A lone tryptophan on a loop, ringed by lysines, is the most distinctive feature of the site this binder faces. The target is an XRE family transcriptional regulator from Bacteroidales, and the sequence shown may be only one domain of it. Proteins of this family typically bind DNA through a helix-turn-helix fold.

Target sequence: MAVTKAILEKWMVAQKRHRLSDKQVQMARELGLNPDKLGKIDNHKQEPWKAPLPQFIEHIYFKRFKREKPETVKPLKQILKEMETKKKLQKEKKEERRKQRALSSDSAAE

The binder is a nanobody, a single antibody domain that meets its target mainly through three loops, CDR1, CDR2 and CDR3. Starting design: QVQLVESGGGLVQVGGSLRLSCVVSGSVSDILLIGWYRQAPGKRREMVADITMGGNTKYAGSVKGRFTISRDNAKKTSYLQMNNVKPEDTGVYYCRLFNMDDYWGQGTQVTVSS

Predicted complex (target, then binder):
């Protein structure tokens, strides 16, 4: 599953807007929900057979996955920080390879 | 009130294709999760596939690569495209609307003949 900074930032906005816990955000993400469209589900006042959005997410998560908790729950800020660290490390590896190629090219010219 | 009506069942030859439909009607605006289940004679009802409003799908291992679930949000309809059917696919197919209390359709019979 590909995760981008843009998608995570949308989830951070959605988490605040809908007052979701880190666990509930993880559940919603595993359910494949769209963070921009959670308001369409959070309409229990118009459809009284629905629970409020956080409770609804947990209920459907259990029904679909047969477990009450995700295997891993990380705050979105932590996930973003881990992604940025991974990108920095990859950038450093690419720069080191570029320097090695440049040194080889200079040697060939001489 | 919410009603689910399945259609499209019938007799199909081994290796053939069939498309099931489930229409959701009544006091429902948006569907978070809808699924297809089936029950063969002498067996328990089992999950076949489900799909979220965002298009995330889940399939039973026995139907992966052969069946495709889809949905049309404007028509409040879910489809189950059954390709390369096998005798083991014979059974009554039910749609399920996941909610606090689930809704089930009455079922549609699929019979795979050789």
């Amino acid at each position: 599953m590909a995760v981008t900074k843009a998608i995570l930032e949308k989830w951070m906005v959605a988490q605040k807007r809908h007052r979701l816990s880190d666990k509930q955000v993880q559940m919603a993400r595993e359910l494949g929900l769209n963070p921009d469209k959670l308001g369409k589900i959070d309409n229990h006042k118009q459809e009284p057979w629905k629970a409020p959005l956080p409770q609804f997410i947990e209920h459907i998560y259990f029904k679909r996955f047969k477990r009450e908790k995700p295997e891993t729950v990380k705050p979105l800020k932590q996930i973003l920080k881990e992604m940025e660290t991974k990108k920095k490390l990859q950038k450093e590896k690419k720069e080191e390879r570029r320097k090695q190629r440049a040194l080889s090219s200079d040697s060939a010219a001489e | 009130q919410v009603q689910l009506v399945e259609s499209g069942g019938g007799l199909v030859q081994v290796g053939g294709s069939l498309r099931l439909s489930c229409v959701v009607s009544g006091s429902v605006s948006d569907i978070l999760l809808i699924g297809w289940y089936r029950q063969a004679p002498g067996k328990r009802r089992e999950m076949v596939a489900d799909i979220t409003m965002g298009g995330n799908t889940k399939y039973a291992g026995s139907v992966k690569g052969r069946f495709t679930i889809s949905r049309d949000n404007a028509k409040k309809t879910s489809y189950l495209q059954m390709n390369n059917v096998k005798p083991e696919d014979t059974g009554v197919y039910y749609c399920r609307l996941f909610n606090m209390d689930d809704y089930w359709g009455q079922g549609t019979q699929v019979t795979v003949s050789s």

Residues are numbered sequentially along each chain. The tryptophan is the target's W49. Near it lie basic residues (K37, K40, K50, K63, R64) and a greasy patch (L33, I41, F56, I60). Structures and effects alike are computed: each verdict comes from a prediction model's view of the interface, and no experiment has confirmed any of them.

Each round tests a change on the parent, the best design so far.

Round 1: N99S

N99 sits in the binder's CDR3. What happens when a shorter side chain takes its place, as N99S? The modelled interface deteriorates, and the parent stays. N99 packs against the target's W49, and its backbone hydrogen-bonds to H59 and K63. S99 is no longer placed with confidence. Serine's smaller size may offer the tryptophan less to rest on.

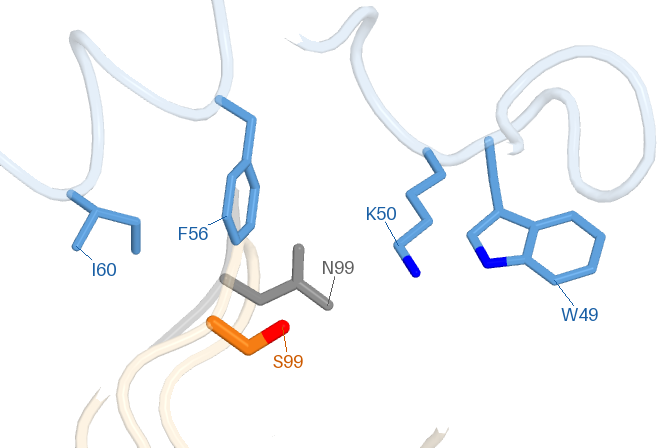
Close-up of N99S, with the old side chain in gray, the new one in orange and the target's W49, K50, F56 and I60 in blue. Dashes in these pictures mark polar contacts in a single prediction; the text goes by what most predictions agree on, which may be fewer bonds.

Round 2: D50T

Can a neutral threonine stand in for the acidic D50 of CDR2? With D50T the modelled interface deteriorates sharply, so the parent is kept. D50 packs on the target's R64 and forms a salt bridge with it, while T50 has no reliable position. Threonine carries no charge to pair with the arginine, which probably matters here.

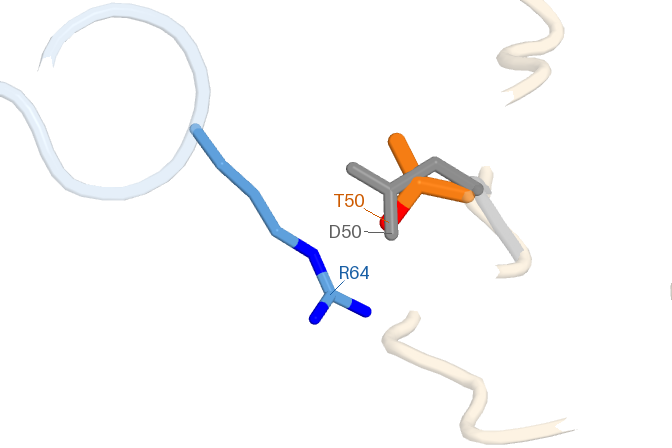
Close-up of D50T, laid onto the parent's pose, with the target's R64.

Round 3: L33F

L33 is a greasy residue in CDR1. Does a larger, aromatic one serve as well, through L33F? No: the modelled interface deteriorates badly, and the parent is unchanged. L33 packs on the target's I60 and R64, whereas the model cannot settle F33. Both side chains are hydrophobic, so the bulk of the ring is the likelier problem.

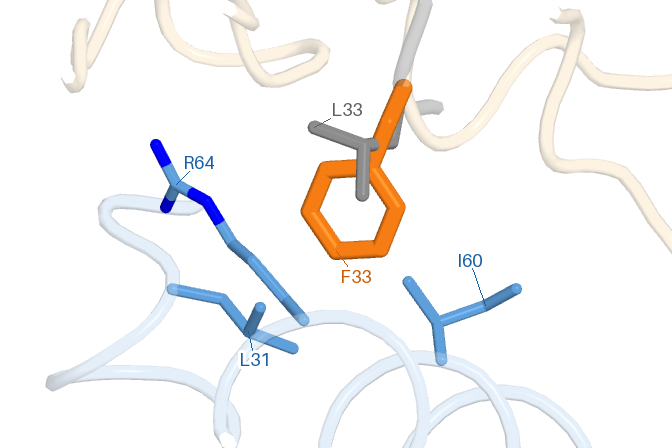
Close-up of L33F, laid onto the parent's pose, with the target's L31, I60 and R64.

Round 4: N56S

How much depends on the amide side chain of N56 in CDR2, if N56S trims it to a hydroxyl? Little, it seems: the modelled interface holds steady, and the parent carries on. N56 packs on the target's G32 and hydrogen-bonds to R64 through both side chain and backbone. S56 only grazes L31, G32 and R64. These weaker contacts don't explain the even result.

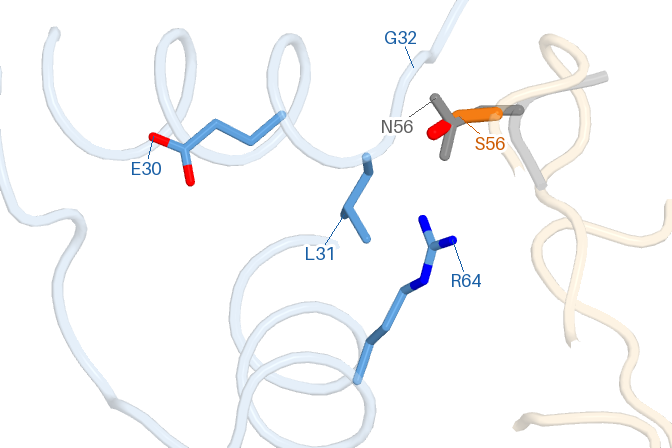
Close-up of N56S, with the target's E30, L31, G32 and R64.

Round 5: D102M

What if D102, an acid in CDR3, becomes the uncharged, greasy methionine of D102M? The modelled interface deteriorates sharply, and the parent remains. D102 packs on the target's K63 and holds it in a salt bridge; M102 finds no dependable pose. Methionine cannot replace the lost charge pairing, a plausible reason for the drop.

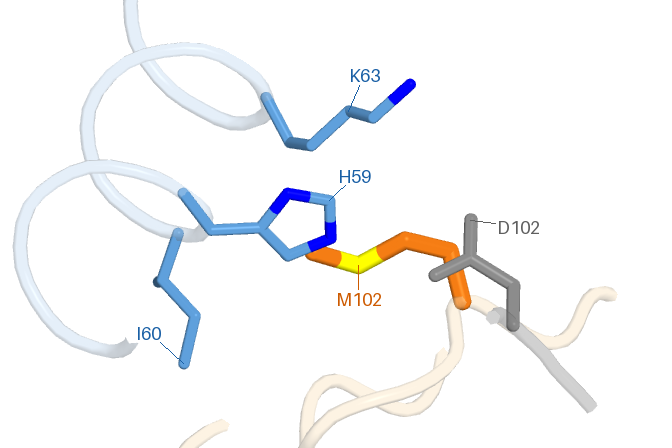
Close-up of D102M, with the target's H59, I60 and K63.

Round 6: N99R

Position 99 again, now with a long, positive side chain: where does N99R leave the design? Roughly where it was, with the modelled interface essentially unchanged and the parent retained. R99 gives up the packing on the target's W49 and the backbone bond to H59, keeping the one to K63. It gains a salt bridge with E47 but sits near the like-charged K50. Gain and cost may roughly cancel.

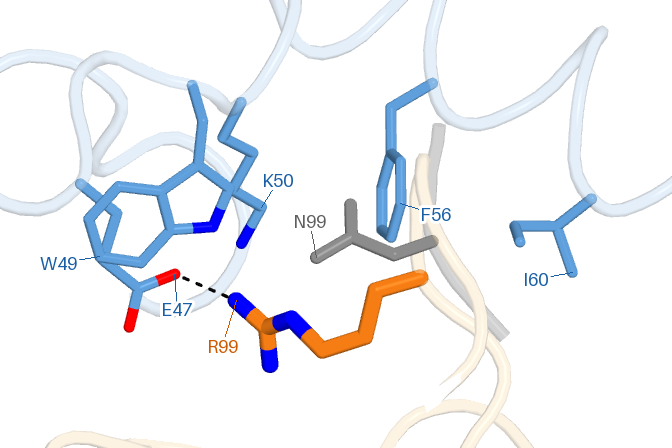
Close-up of N99R, with the target's E47, W49, K50, F56 and I60.

Round 7: D102Y

Would an aromatic ring with a hydroxyl do at position 102, as D102Y? The modelled interface deteriorates greatly, so the parent stands. D102's packing and salt bridge with the target's K63 give way to a tyrosine the model cannot place confidently. As with methionine, the negative charge is gone, and that is the simplest reading.

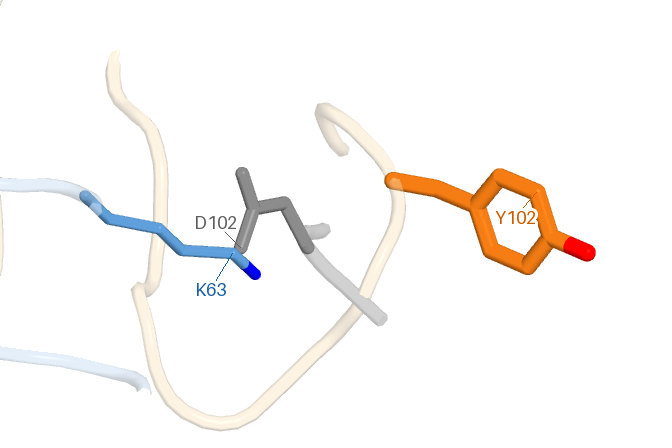
Close-up of D102Y, laid onto the parent's pose, with the target's K63.

Round 8: D30W

D30 lies in CDR1. Is there room for the largest side chain of all, in D30W? Apparently not: the modelled interface deteriorates severely, and the parent is kept. D30 packs on the target's K40, but W30 has no trustworthy placement. The swap removes an acid beside a lysine and adds great bulk; either could be to blame.

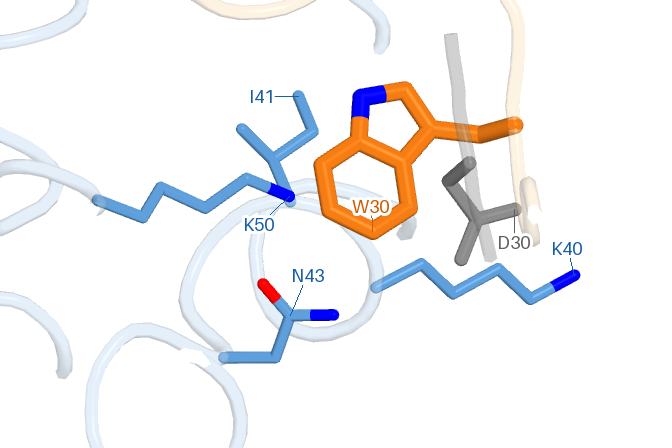
Close-up of D30W, with the target's K40, I41, N43 and K50.

Round 9: M53N

What does CDR2 gain or lose when the greasy M53 turns into a polar amide, M53N? The modelled interface improves greatly, and this design becomes the new parent. M53 packs on the target's K40 and I41. N53 instead packs on L33 and N34, and its side chain hydrogen-bonds to the backbone of N34 and K37. Nearby, T52 now hydrogen-bonds to the backbone of G32, while L32 loses I60. A polar side chain probably suits this exposed backbone better.

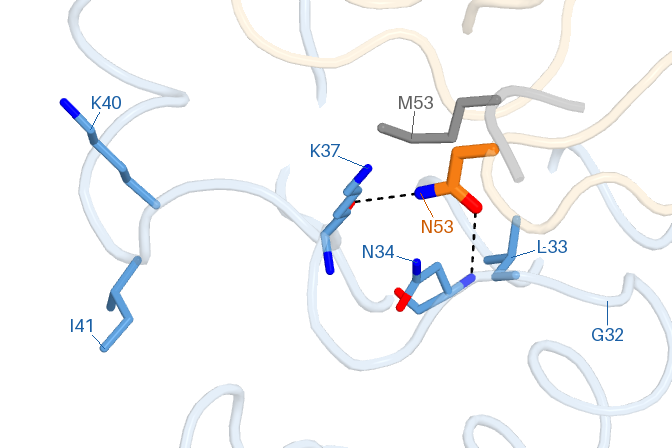
Close-up of M53N, with the target's G32, L33, N34, K37, K40 and I41.

Round 10: D50E + T57N

Two CDR2 replacements arrive together. Is D50E, which keeps the acid but lengthens it, acceptable alongside T57N? The modelled interface deteriorates sharply, and the parent holds. D50 has a salt bridge with the target's R64, and T57 scarcely meets that residue; neither E50 nor N57 is placed confidently. Glutamate keeps the charge, so charge alone doesn't rescue this pair, but the two effects can't be separated.

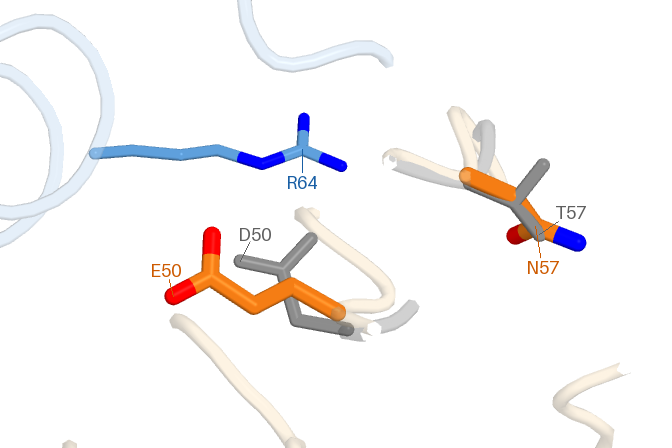
Close-up of D50E + T57N, laid onto the parent's pose, with the target's R64.

Round 11: S27Y + Y103V

Here CDR1 gains a tyrosine and CDR3 loses one. Does S27Y + Y103V shift the balance? Hardly: the modelled interface stays level, and the parent goes forward. S27's backbone bond to the target's W49 disappears, as does Y103's packing on that tryptophan. In exchange, Y27 packs on Q46 and E47 and hydrogen-bonds to Q46, while V103 has no steady contact. New contacts may offset lost ones, though neither replacement is tested alone.

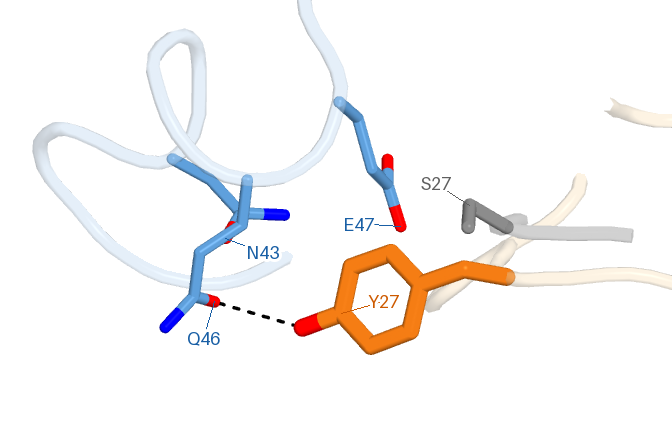
Close-up of S27Y, with the target's N43, Q46 and E47.

Round 12: M100N

Asparagine helps at position 53. Does it also suit CDR3 position 100, as M100N? There the modelled interface deteriorates, and the parent stays put. M100 packs on the target's A51 and H59 and makes a backbone hydrogen bond to H59. N100 keeps only A51, and neighboring F98 loses K63. A shorter, polar side chain likely covers this surface less well than methionine.

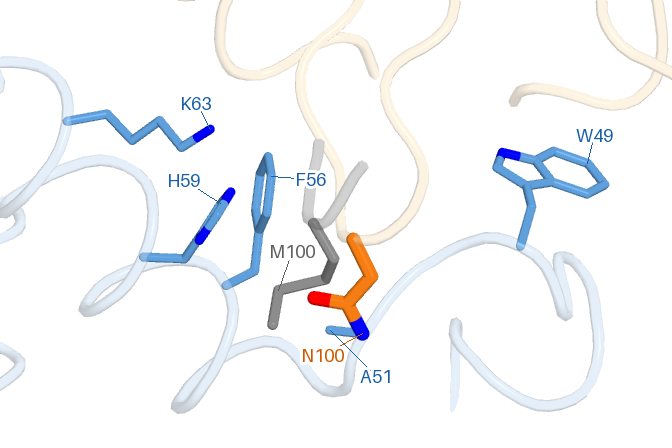
Close-up of M100N, with the target's W49, A51, F56, H59 and K63.

Round 13: N53I

Back to position 53: what if its amide is exchanged for a purely greasy side chain, N53I? The modelled interface deteriorates sharply, leaving the parent in place. I53 only brushes the target's L33 and I41, and the hydrogen bonds to the backbone of N34 and K37 vanish. So do the links from T52 and G54 to G32. Isoleucine's side chain cannot hydrogen-bond, which fits the loss.

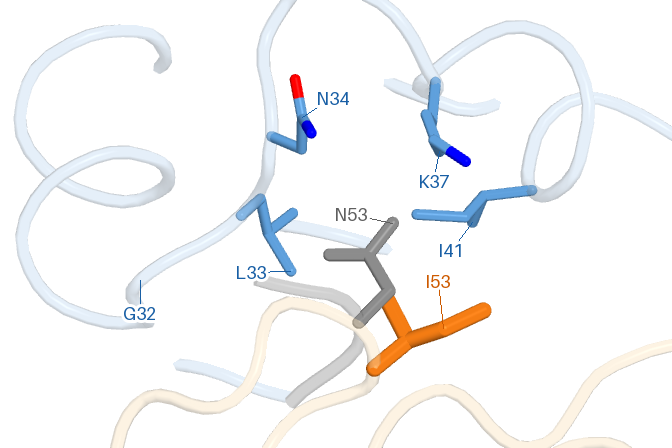
Close-up of N53I, with the target's G32, L33, N34, K37 and I41.

Round 14: T52S + N99S

N99S returns, this time with T52S in CDR2. Does the company, or the changed parent, alter its fate? The modelled interface improves, and the pair enters the new parent. S52 keeps its side-chain bonds to the backbone of the target's L31 and G32. S99 now keeps every contact N99 had, on W49, H59 and K63. D50 regains its packing on R64, and M100 gains a backbone bond to W49. Credit can't be assigned: T52S is never tested alone, and N99S alone did worse on an earlier parent.

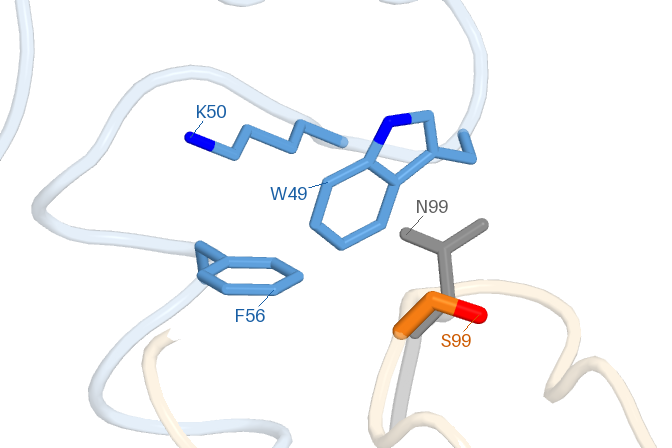
Close-up of N99S, with the target's W49, K50 and F56.

Round 15: S27L + D50S

How does the new parent take a greasy S27L in CDR1 joined to a neutral D50S in CDR2? Poorly: the modelled interface deteriorates sharply, and the parent is retained. L27 loses the backbone bond to the target's W49 and barely meets E47. S50 keeps a hydrogen bond to R64, but not the salt bridge. The missing charge is a likely contributor, though the shares remain unresolved.

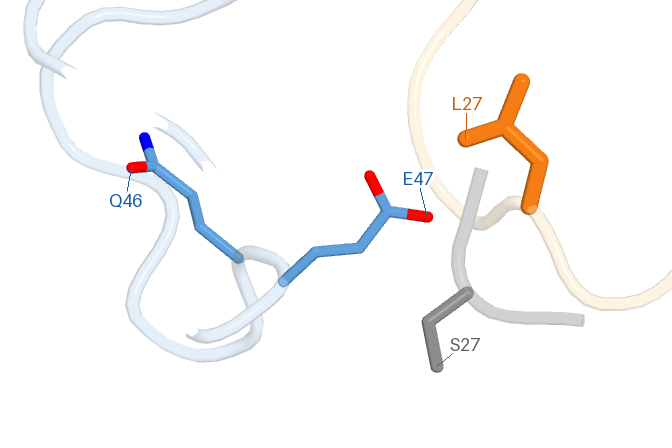
Close-up of S27L, with the target's Q46 and E47.

Round 16: N53Q

Glutamine is asparagine with a slightly longer reach. What does N53Q do? The modelled interface improves, and the replacement is carried forward. Q53 keeps the side-chain bonds to the backbone of the target's N34 and K37, but trades packing on L33 and N34 for packing on I41. S29 and D30 now pack on K40. The added length may let one side chain serve both the polar backbone and the greasy I41.

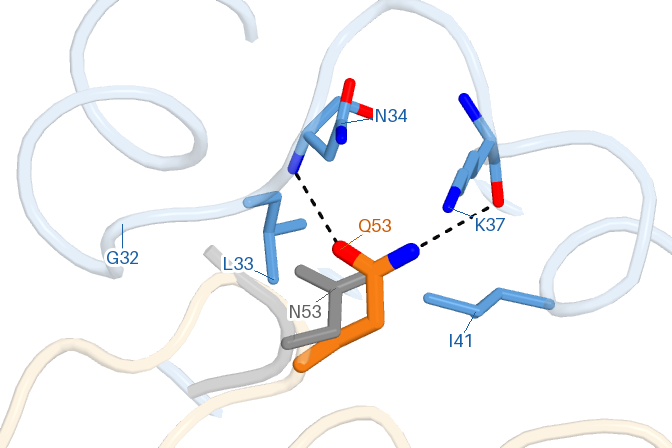
Close-up of N53Q, with the target's G32, L33, N34, K37 and I41.

The best design overall carries T52S, M53Q and N99S relative to the start, and its modelled interface is far better than the starting one. Final sequence: QVQLVESGGGLVQVGGSLRLSCVVSGSVSDILLIGWYRQAPGKRREMVADISQGGNTKYAGSVKGRFTISRDNAKKTSYLQMNNVKPEDTGVYYCRLFSMDDYWGQGTQVTVSS

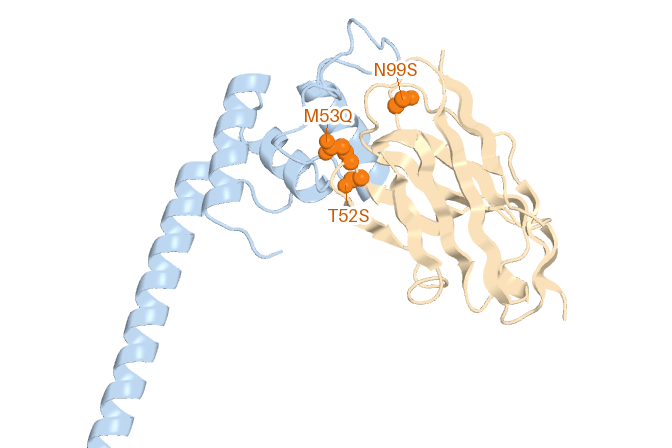
The whole final complex, with the target in pale blue, the binder in pale orange and the side chains that differ from the start as orange spheres.

What this target wants from a binder

The predictions favor acids facing the target's basic residues: D50 against R64 and D102 against K63. Every replacement tried at either position does much worse, although two of the three at 50 come with a partner. Keeping a negative charge there looks necessary, and the glutamate result hints that it may not be enough.

At position 53 they favor a neutral amide that can hydrogen-bond to the backbone of N34 and K37. Glutamine is predicted to beat asparagine, and greasy methionine and isoleucine both trail it. Position 52 seems to want a small hydroxyl side chain for the backbone of L31 and G32; both threonine and serine make those bonds.

Greasy side chains are favored at L33, beside I60 and R64, and at M100, over A51, F56 and H59. The predictions advise against phenylalanine at the first and asparagine at the second. A bulky tryptophan at position 30, near K40, is also best avoided.

Other positions leave more room. Serine matches asparagine at 56. At 99, near W49, the verdict on serine depends on its surroundings. The changes at 27 are never tested alone, so its preference stays open.